Replacements in a minibinder against a DUF1579 domain-containing protein

The target is a DUF1579 domain-containing protein from Actinomycetes.

Target sequence: MDDQLRHLNALVGEWETDGAHPLLPGEDIRGRATFEWLDGERFLIQRAHYDHPAIPDAVAVIGVTDGRLAMHYFDSRGVHRVYEVSAGPGKWEFRREDPDLAQQFTGTFSDDGTTLTTRGRMSRNGEDWEDDLTLTYRRTAV

Starting minibinder: GKFSEGMTDEEVREKLRKEAKALFVQFLMQDGSEEARQRPAQQVAKLLASAGLEHLDEALEVGEEVAKEQGLEDEMALYKEYLAKVLAAQ

Here is the predicted structure of the unmutated complex.
Amino acid sequence: MDDQLRHLNALVGEWETDGAHPLLPGEDIRGRATFEWLDGERFLIQRAHYDHPAIPDAVAVIGVTDGRLAMHYFDSRGVHRVYEVSAGPGKWEFRREDPDLAQQFTGTFSDDGTTLTTRGRMSRNGEDWEDDLTLTYRRTAV
Amino acid sequence: GKFSEGMTDEEVREKLRKEAKALFVQFLMQDGSEEARQRPAQQVAKLLASAGLEHLDEALEVGEEVAKEQGLEDEMALYKEYLAKVLAAQ
Repeated sequence: MDDQLRHLNALVGEWETDGAHPLLPGEDIRGRATFEWLDGERFLIQRAHYDHPAIPDAVAVIGVTDGRLAMHYFDSRGVHRVYEVSAGPGKWEFRREDPDLAQQFTGTFSDDGTTLTTRGRMSRNGEDWEDDLTLTYRRTAV
Repeated sequence: GKFSEGMTDEEVREKLRKEAKALFVQFLMQDGSEEARQRPAQQVAKLLASAGLEHLDEALEVGEEVAKEQGLEDEMALYKEYLAKVLAAQ
């Protein structure tokens, strides 16, 4: 297993999420997420649900495709995206370039691995960057 | 289900504004592809078909409010173009 792929183990499990988006000022974005390995531990399956109508539910498949660690993301709007992924000790990032909506998400785990905080950034023109979705993931008890 | 079943006029307005806002925000977070930009406009058309076309001005007003607050007036103008195309095709 690639060192980056091995670091994805930090994501495995069930999480409650809480977040914000600058386009939704003052609105709390609660949800939940799960990450599970597909048999063979080559692809990690993410499922996300949000209790806010503006933030779509999503499924993602994270693993090595075409020699690179990538995330194939699908959401309830019918959107499909491919992100480049990097993972390291206590860190996980994914990004995509696009002339009309580039995105970058960076995440940091707490020392005990029970909290993950991610910050999204987006650009509509590849030059001016603004905040995207920010989430705090907390592992669920049980 | 029925959009307004069991609701007061104010509850209907609040639900409509919340859903219309969500769809405009989704539009703002779409890629530039024609299909991706059309999708939220199609959903607004479905919302109006369910709630009543008399609510069009209210649905647009919430988008204008978001756009003004965020400095995204050009994006709102584009959204209106897509919505006009979708409504004309019905």

All structures and binding outcomes here are computed predictions, with no affinity measurements behind them.

Mutant 1. The starting design, which is the first reference, receives Met29Tyr and Asp31Trp. Binder Met29, in helix 1, packs against target His21 and hydrogen-bonds through its backbone to target Arg81. Binder Asp31, in the following loop, forms salt bridges with target Arg81 and Arg96, close to the like-charged Asp98. The mutant is a far poorer predicted binder and is dropped. It has no reliable pose, but losing the acid and adding two bulky rings are both plausible causes.

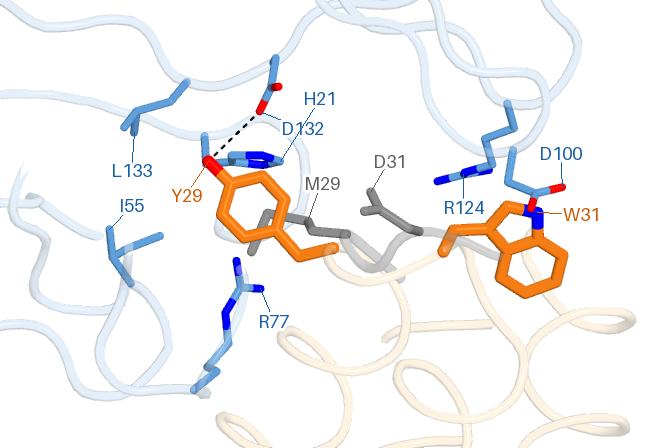
Met29Tyr and Asp31Trp near target His21, Ile55, Arg77, Asp100 and Arg124, with old side chains in gray, new ones in orange and target residues in blue. Only one of the repeated predictions is pictured each time, with dashes for its possible hydrogen bonds; some don't hold up in repeat predictions, and the text doesn't count them.

Mutant 2. The replacements are Arg39Lys, Leu56Gly and Gln70Tyr. Arg39, in helix 2, hydrogen-bonds to the backbone of target Arg77 and rests against Arg77 and Gly78. In helix 3, Leu56 has no steady target contact, while Gln70 hydrogen-bonds to the backbone of target Pro22 and touches Leu23. Predicted binding is much weaker, and the reference stands. No dependable complex emerges; lost hydrogen bonds or a helix loosened by glycine could be responsible.

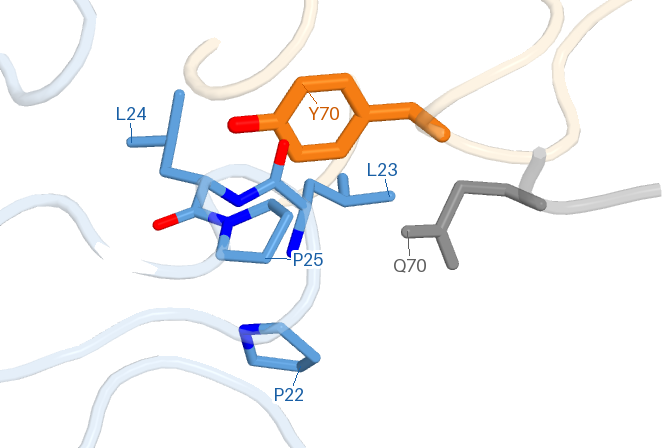
Gln70Tyr beside target Pro22, Leu23, Leu24 and Pro25, with the mutant overlaid on the earlier design's pose.

Mutant 3. Asp31Glu and Gly32Lys alter the loop after helix 1, where Asp31 pairs with target Arg81 and Arg96 and Gly32 only grazes target Asp100. This mutant is predicted to bind more tightly and becomes the reference. Glu31 keeps both salt bridges, adds packing on target Leu101 and no longer lies close to Asp98. Lys32 rests on target Asp100 and hydrogen-bonds to the backbone of Arg124, and binder Gln26 gains a hydrogen bond to the backbone of target Ala54. The longer acid may fit the arginines better while lysine fills unused space, though their contributions cannot be separated.

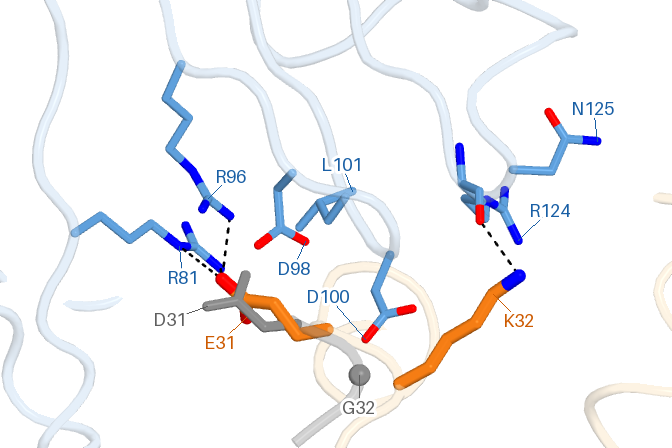
Asp31Glu and Gly32Lys among target Arg81, Arg96, Asp98, Asp100, Leu101 and Arg124.

Mutant 4. Val66Tyr changes a helix 3 residue with no steady target contact, and Leu72Lys changes a helix 4 residue that brushes target Leu23 and Arg124. The result is a better predicted binder, and both replacements are carried forward. Tyr66 packs on target Leu23 and hydrogen-bonds to its backbone, whereas Lys72 only skims it. Binder Met29 gains contact with target Ile55, Val25 leaves target Leu23, and Gln70 shifts from target Pro22 and Leu23 to Pro25. Tyrosine's longer reach may explain the gain, but it is not tested alone.

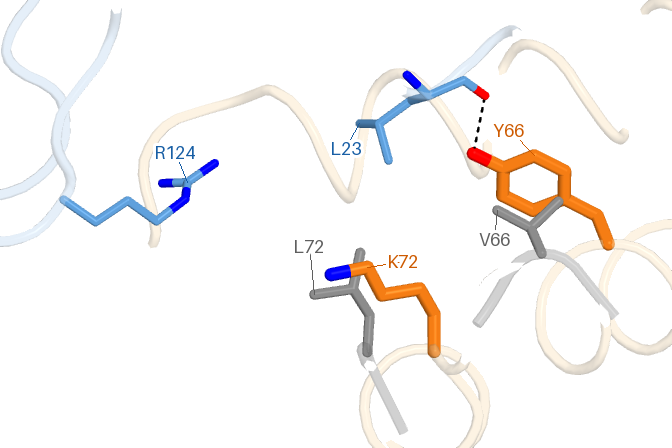
Val66Tyr and Leu72Lys with target Leu23 and Arg124.

Mutant 5. Pro40Thr and Gln43Ile lie in helix 2 and His55Lys in helix 3, and none of the original residues touches the target consistently. The combination is predicted to be harmful and is not kept. Ile43 now packs on target Arg77, binder Arg39 loses that contact, and Glu31 picks up target Asp100. The exchange at Arg77 may be unfavorable, or removing the proline may alter helix 2.

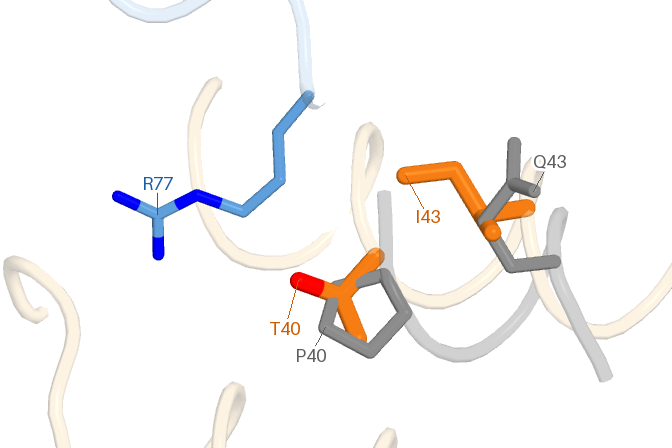
Gln43Ile and Pro40Thr with target Arg77.

Mutant 6. Gln30Leu is paired with the reversion Tyr66Val. Gln30, in the loop, makes a backbone hydrogen bond to target Arg124, and Tyr66 contacts target Leu23. Predicted binding is about the same, so the reference stays. Leu30 preserves the backbone bond and packs on target Arg77, while Val66 falls out of contact. Among other shifts, binder Val25 returns to target Leu23, and Arg39 leaves target Arg77. Either the new packing offsets the losses or Tyr66 contributes little.

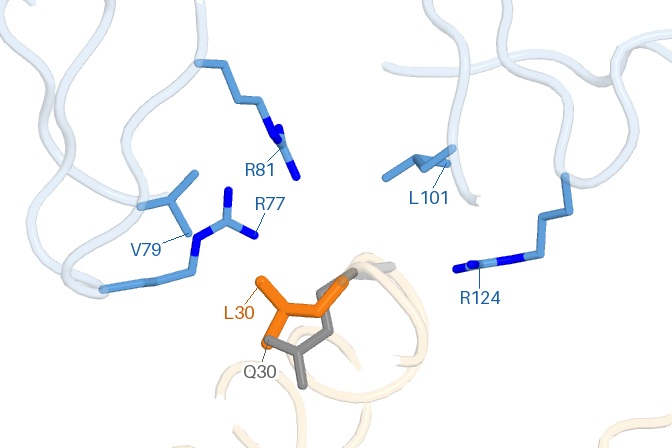
Gln30Leu near target Arg77, Val79, Arg81, Leu101 and Arg124.

Mutant 7. Gly63Ala in helix 3 accompanies Met76Leu and Ala77Lys in helix 4, all at positions without steady target contact. The set is predicted to be harmless but brings no gain, and the reference is unchanged. The new side chains also stay off the target, which probably explains the tolerance.

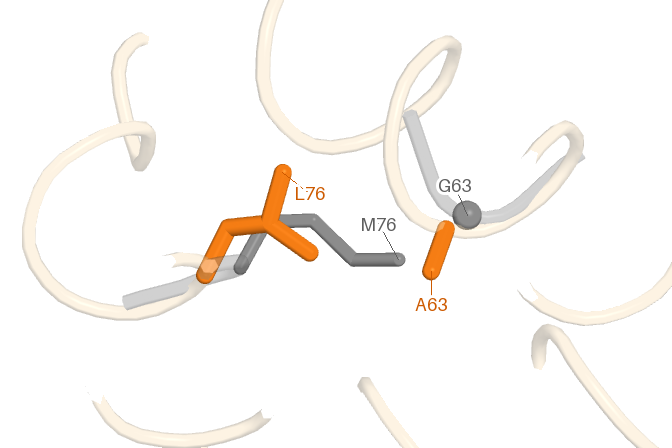
Gly63Ala and Met76Leu, with no target residue near enough to be drawn.

Mutant 8. Glu31Leu replaces the acid that pairs with target Arg81 and Arg96 and packs on Leu101, while Lys72Met replaces a residue at the fringe of target Leu23. The mutant is predicted to bind far more weakly and is set aside. Its placement on the target is uncertain. Leucine cannot form salt bridges, making position 31 the likelier cause.

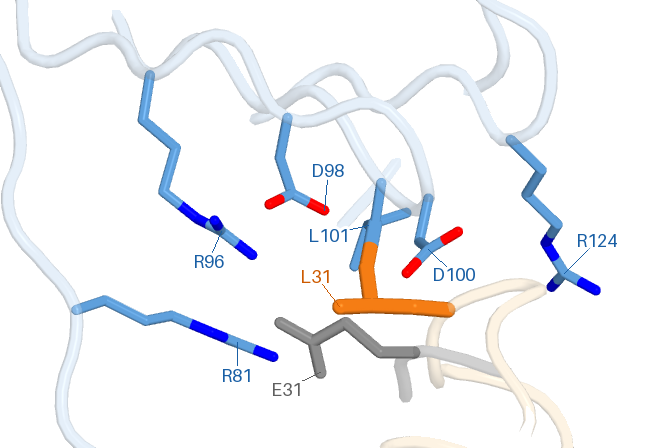
Glu31Leu among target Arg81, Arg96, Asp98, Asp100, Leu101 and Arg124.

Mutant 9. Glu34Asp and Gln42Arg change helix 2 residues that make no lasting contact with the target. The pair is predicted to be neutral and is not adopted. Neither new residue engages the target, so the shorter acid and added positive charge presumably matter little.

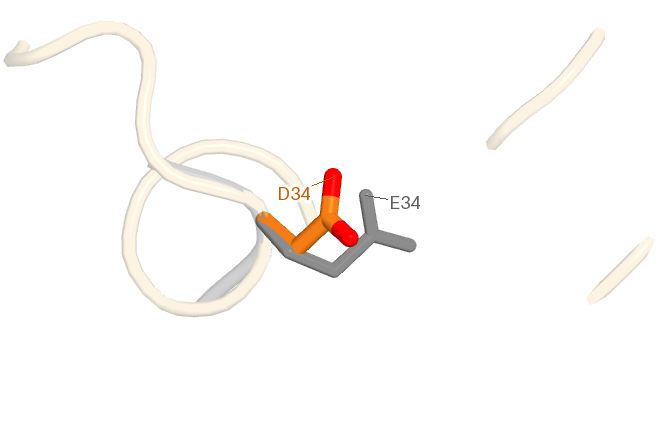
Glu34Asp, with no target residue within drawing range.

Mutant 10. Leu28Trp is combined with Glu31Met. Leu28, in helix 1, packs on target Leu23 and makes a backbone hydrogen bond to Arg124, while Glu31 bridges to target Arg81 and Arg96. This is a much poorer predicted binder, and the reference holds. The complex cannot be modelled with confidence. Methionine offers length without charge, and tryptophan may also crowd target Leu23.

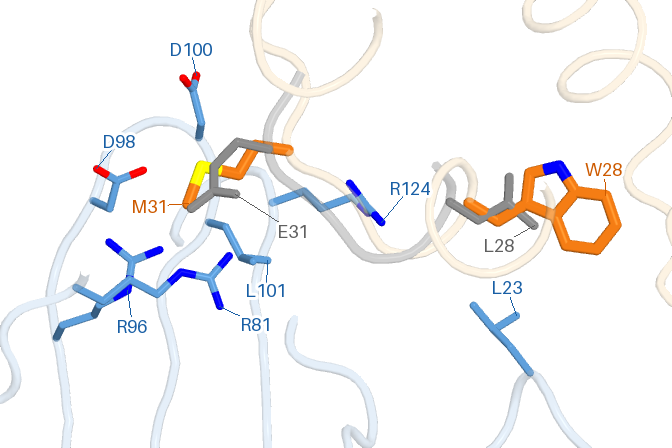
Glu31Met and Leu28Trp near target Leu23, Arg81, Arg96, Leu101 and Arg124.

Mutant 11. Met29Gln and Glu31Asp act on the methionine now lying against target His21, Leu23 and Ile55 and on the acid facing target Arg81 and Arg96. Together they are predicted to be very harmful and are discarded. No trustworthy pose results. Because Asp31 makes both salt bridges in the starting design, suspicion falls more on the polar glutamine in a largely hydrophobic patch, although the shorter acid may add to the loss.

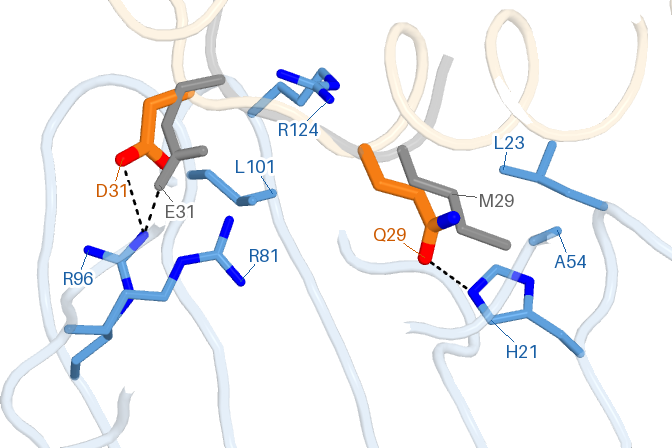
Met29Gln and Glu31Asp with target His21, Leu23, Ala54, Arg81 and Arg96.

Mutant 12. The loop receives Glu31Tyr and Lys32Gln. Glu31 holds target Arg81 and Arg96; Lys32 packs on target Asp100 and the like-charged Arg124, with a backbone hydrogen bond to Asp100. The mutant is predicted to bind much more weakly and is not retained. Tyr31 rests on target Arg124 with no salt bridges, and Gln32 makes only glancing contacts. Binder Gln30 loses its bond to target Arg124, and Arg39 slips off target Arg77. The loop appears poorly anchored without its charges.

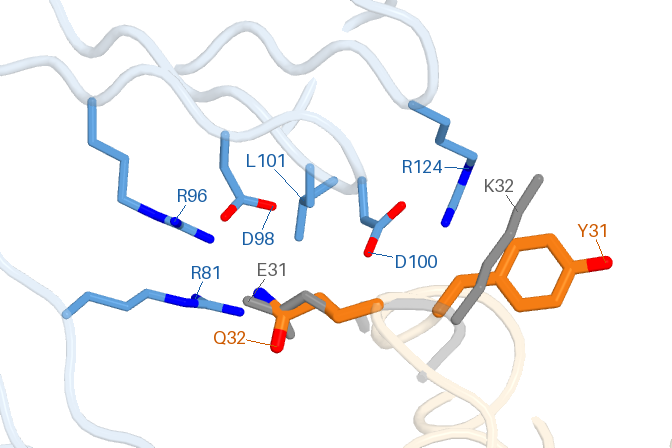
Glu31Tyr and Lys32Gln near target Arg81, Arg96, Asp100, Leu101 and Arg124.

Mutant 13. Lys32Arg is made along with Met76Leu and Ala77Lys. Lys32 sits against target Asp100 and Arg124, whereas the two helix 4 residues are out of contact. The set is predicted to be helpful, and this mutant becomes the reference. Arg32 keeps the same contacts as lysine, and Leu76 and Lys77 stay clear of the target, so the contacts do not explain the gain. The helix 4 pair makes no evident difference in mutant 7, which points tentatively to arginine and its broad, flat guanidinium group.

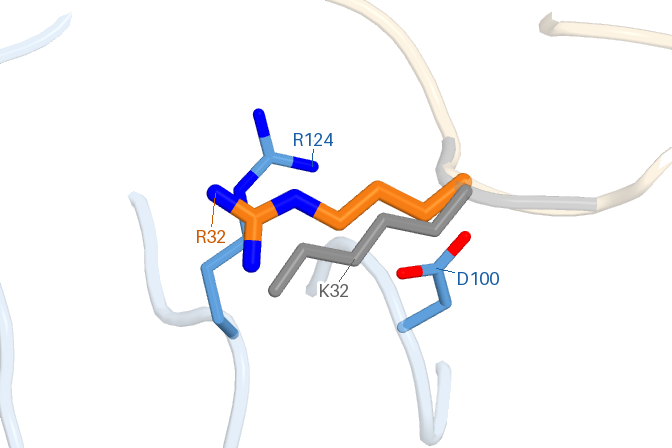
Lys32Arg with target Asp100 and Arg124.

Mutant 14. Glu31Lys reverses the charge facing target Arg81 and Arg96, and Gln70Glu places an acid where glutamine touches target Pro25. A far poorer predicted binder results, and the reference is kept. Lys31 pairs with target Asp98 and packs on Asp100 and Leu101, Glu70 stays on Pro25, and binder Arg32 loses its backbone bond to target Asp100. The new salt bridge seems a poor substitute for those with the arginines.

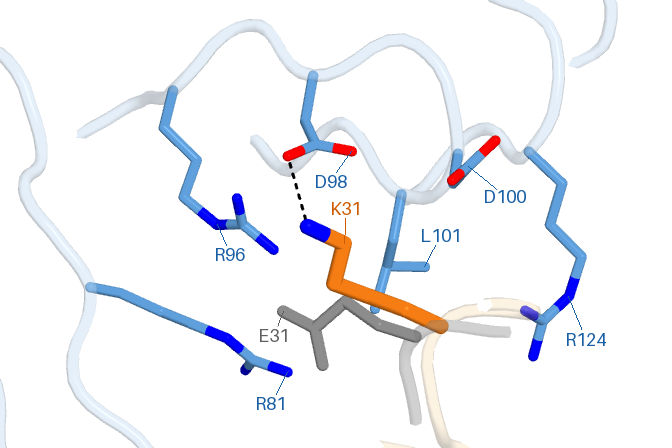
Glu31Lys among target Arg81, Arg96, Asp98, Asp100 and Leu101.

Mutant 15. The replacements are Leu28Lys, Gln30Arg and Glu31Asp. Leu28 packs on target Leu23, both Leu28 and Gln30 bond through their backbones to target Arg124, and Glu31 pairs with target Arg81 and Arg96. Predicted binding is far weaker, and none is carried forward. The model finds no convincing pose. Added positive charges may be repelled by this arginine-rich surface, on top of any cost from losing the leucine and shortening the acid.

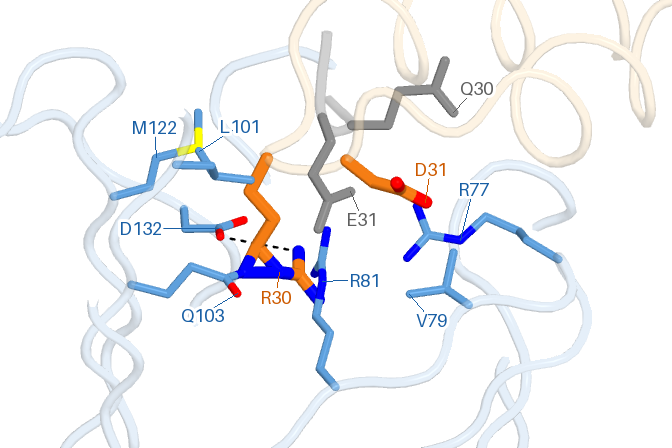
Glu31Asp and Gln30Arg near target Arg77, Val79, Arg81 and Leu101.

Mutant 16. Glu31Phe and Arg39Trp put aromatic rings in place of the acid at target Arg81 and Arg96 and the helix 2 residue resting on target Arg77. The pair is predicted to be strongly harmful and is dropped. Phe31 still packs on target Leu101 and Trp39 on Arg77, but the salt bridges disappear, as do the backbone bonds from binder Gln30 and Arg32 to target Arg124 and Asp100. Packing apparently cannot stand in for these polar contacts.

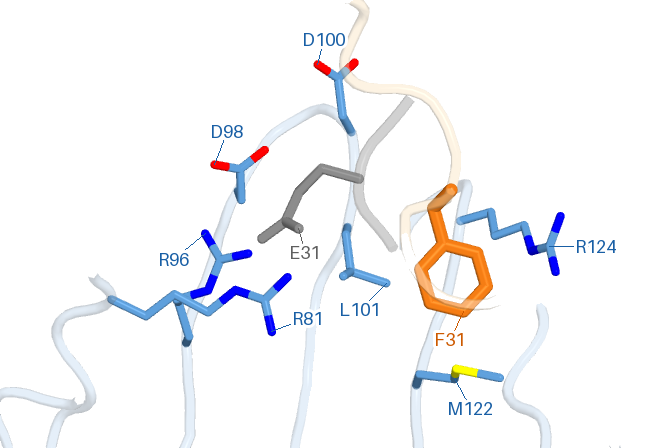
Glu31Phe with target Arg81, Arg96, Leu101, Met122 and Arg124.

Mutant 17. Gln30Glu changes the loop residue whose backbone bonds to target Arg124, and Gln70His changes the residue against target Pro25. The mutant is predicted to bind far more weakly, leaving the reference in place. Glu30 nonetheless keeps the backbone bond and gains salt bridges with target Arg77 and Arg81, while His70 remains on Pro25. Binder Glu31 now lies near the like-charged target Asp98, and Arg32 loses its bond to target Asp100. The second acid may pull the loop out of position, though a cost from histidine cannot be excluded.

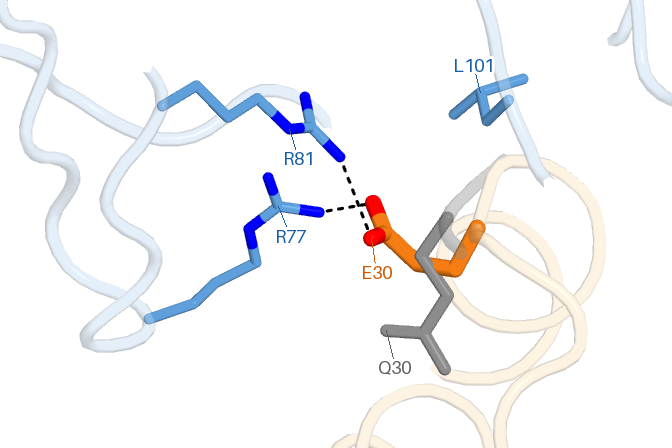
Gln30Glu with target Arg77, Arg81 and Leu101.

Mutant 18. Ala22Ile is combined with Tyr66Val. Ala22, in helix 1, packs on target Pro53 and Ala54, and Tyr66 hydrogen-bonds to the backbone of target Leu23. This mutant is a much poorer predicted binder and is not adopted. Ile22 touches the same residues as alanine, but binder Val25 loses target Ala54, Arg32 loses its bond to target Asp100, and Val66 is out of contact. Binder Gln70 moves back to target Pro22 and Leu23, and Lys72 gains a salt bridge with target Glu130. Since Val66 is tolerated in mutant 6, albeit with Leu30, the likelier cause is the branched isoleucine pushing helix 1 away.

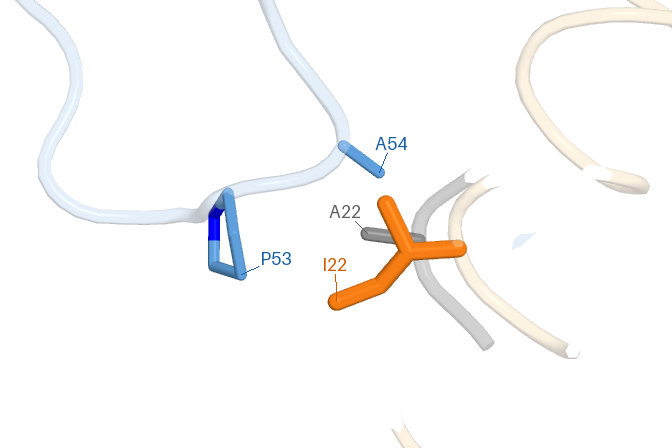
Ala22Ile against target Pro53 and Ala54.

The best design overall is mutant 13, which differs from the start by Asp31Glu, Gly32Arg, Val66Tyr, Leu72Lys, Met76Leu and Ala77Lys. It is a far better predicted binder than the starting design, and its interface is modelled with confidence.

Final sequence: GKFSEGMTDEEVREKLRKEAKALFVQFLMQERSEEARQRPAQQVAKLLASAGLEHLDEALEVGEEYAKEQGKEDELKLYKEYLAKVLAAQ

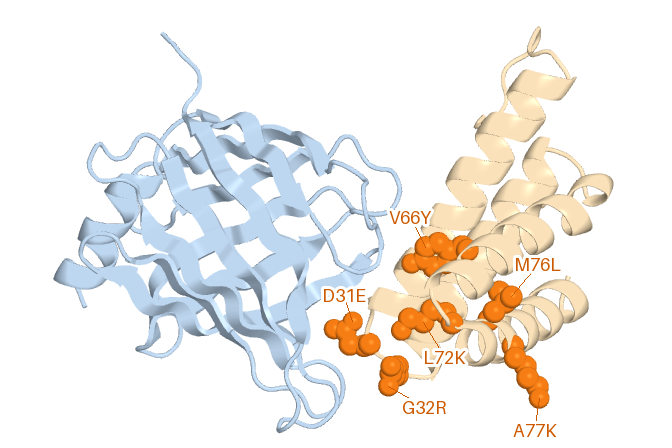
The whole final complex, with the target in pale blue, the binder in pale orange and side chains that differ from the start as orange spheres.

The predictions favor an interface carried by binder helix 1 and the loop after it. The clearest preference is for an acid at position 31, probably best as glutamate, facing Arg81 and Arg96 on the target's strands. Position 32 appears to suit a long basic side chain, probably arginine, against target Asp100 and Arg124. The backbones of binder residues 28, 30 and 32 also hydrogen-bond to those two target residues.

Along helix 1, the favored design has a small Ala22 against target Pro53 and Ala54, and hydrophobic Val25, Leu28 and Met29 over the loops bearing target His21, Leu23, Leu24 and Ile55. Binder Lys21 pairs with target Glu27, and Gln26 bonds to the backbone of target Pro53 and Ala54, although positions 21, 25 and 26 are never varied. At the edges, binder Arg39 meets target Arg77, Gln70 meets Pro25, and Tyr66 offers a possibly dispensable bond to Leu23.

With the caveat that every mutant carries several replacements, the predictions argue chiefly against a neutral or basic residue at position 31. They also disfavor added bulk at 22, aromatic or polar replacements at 28 and 29, and a charge of either sign at 30, suggesting that new contacts are worth little if they unseat the loop.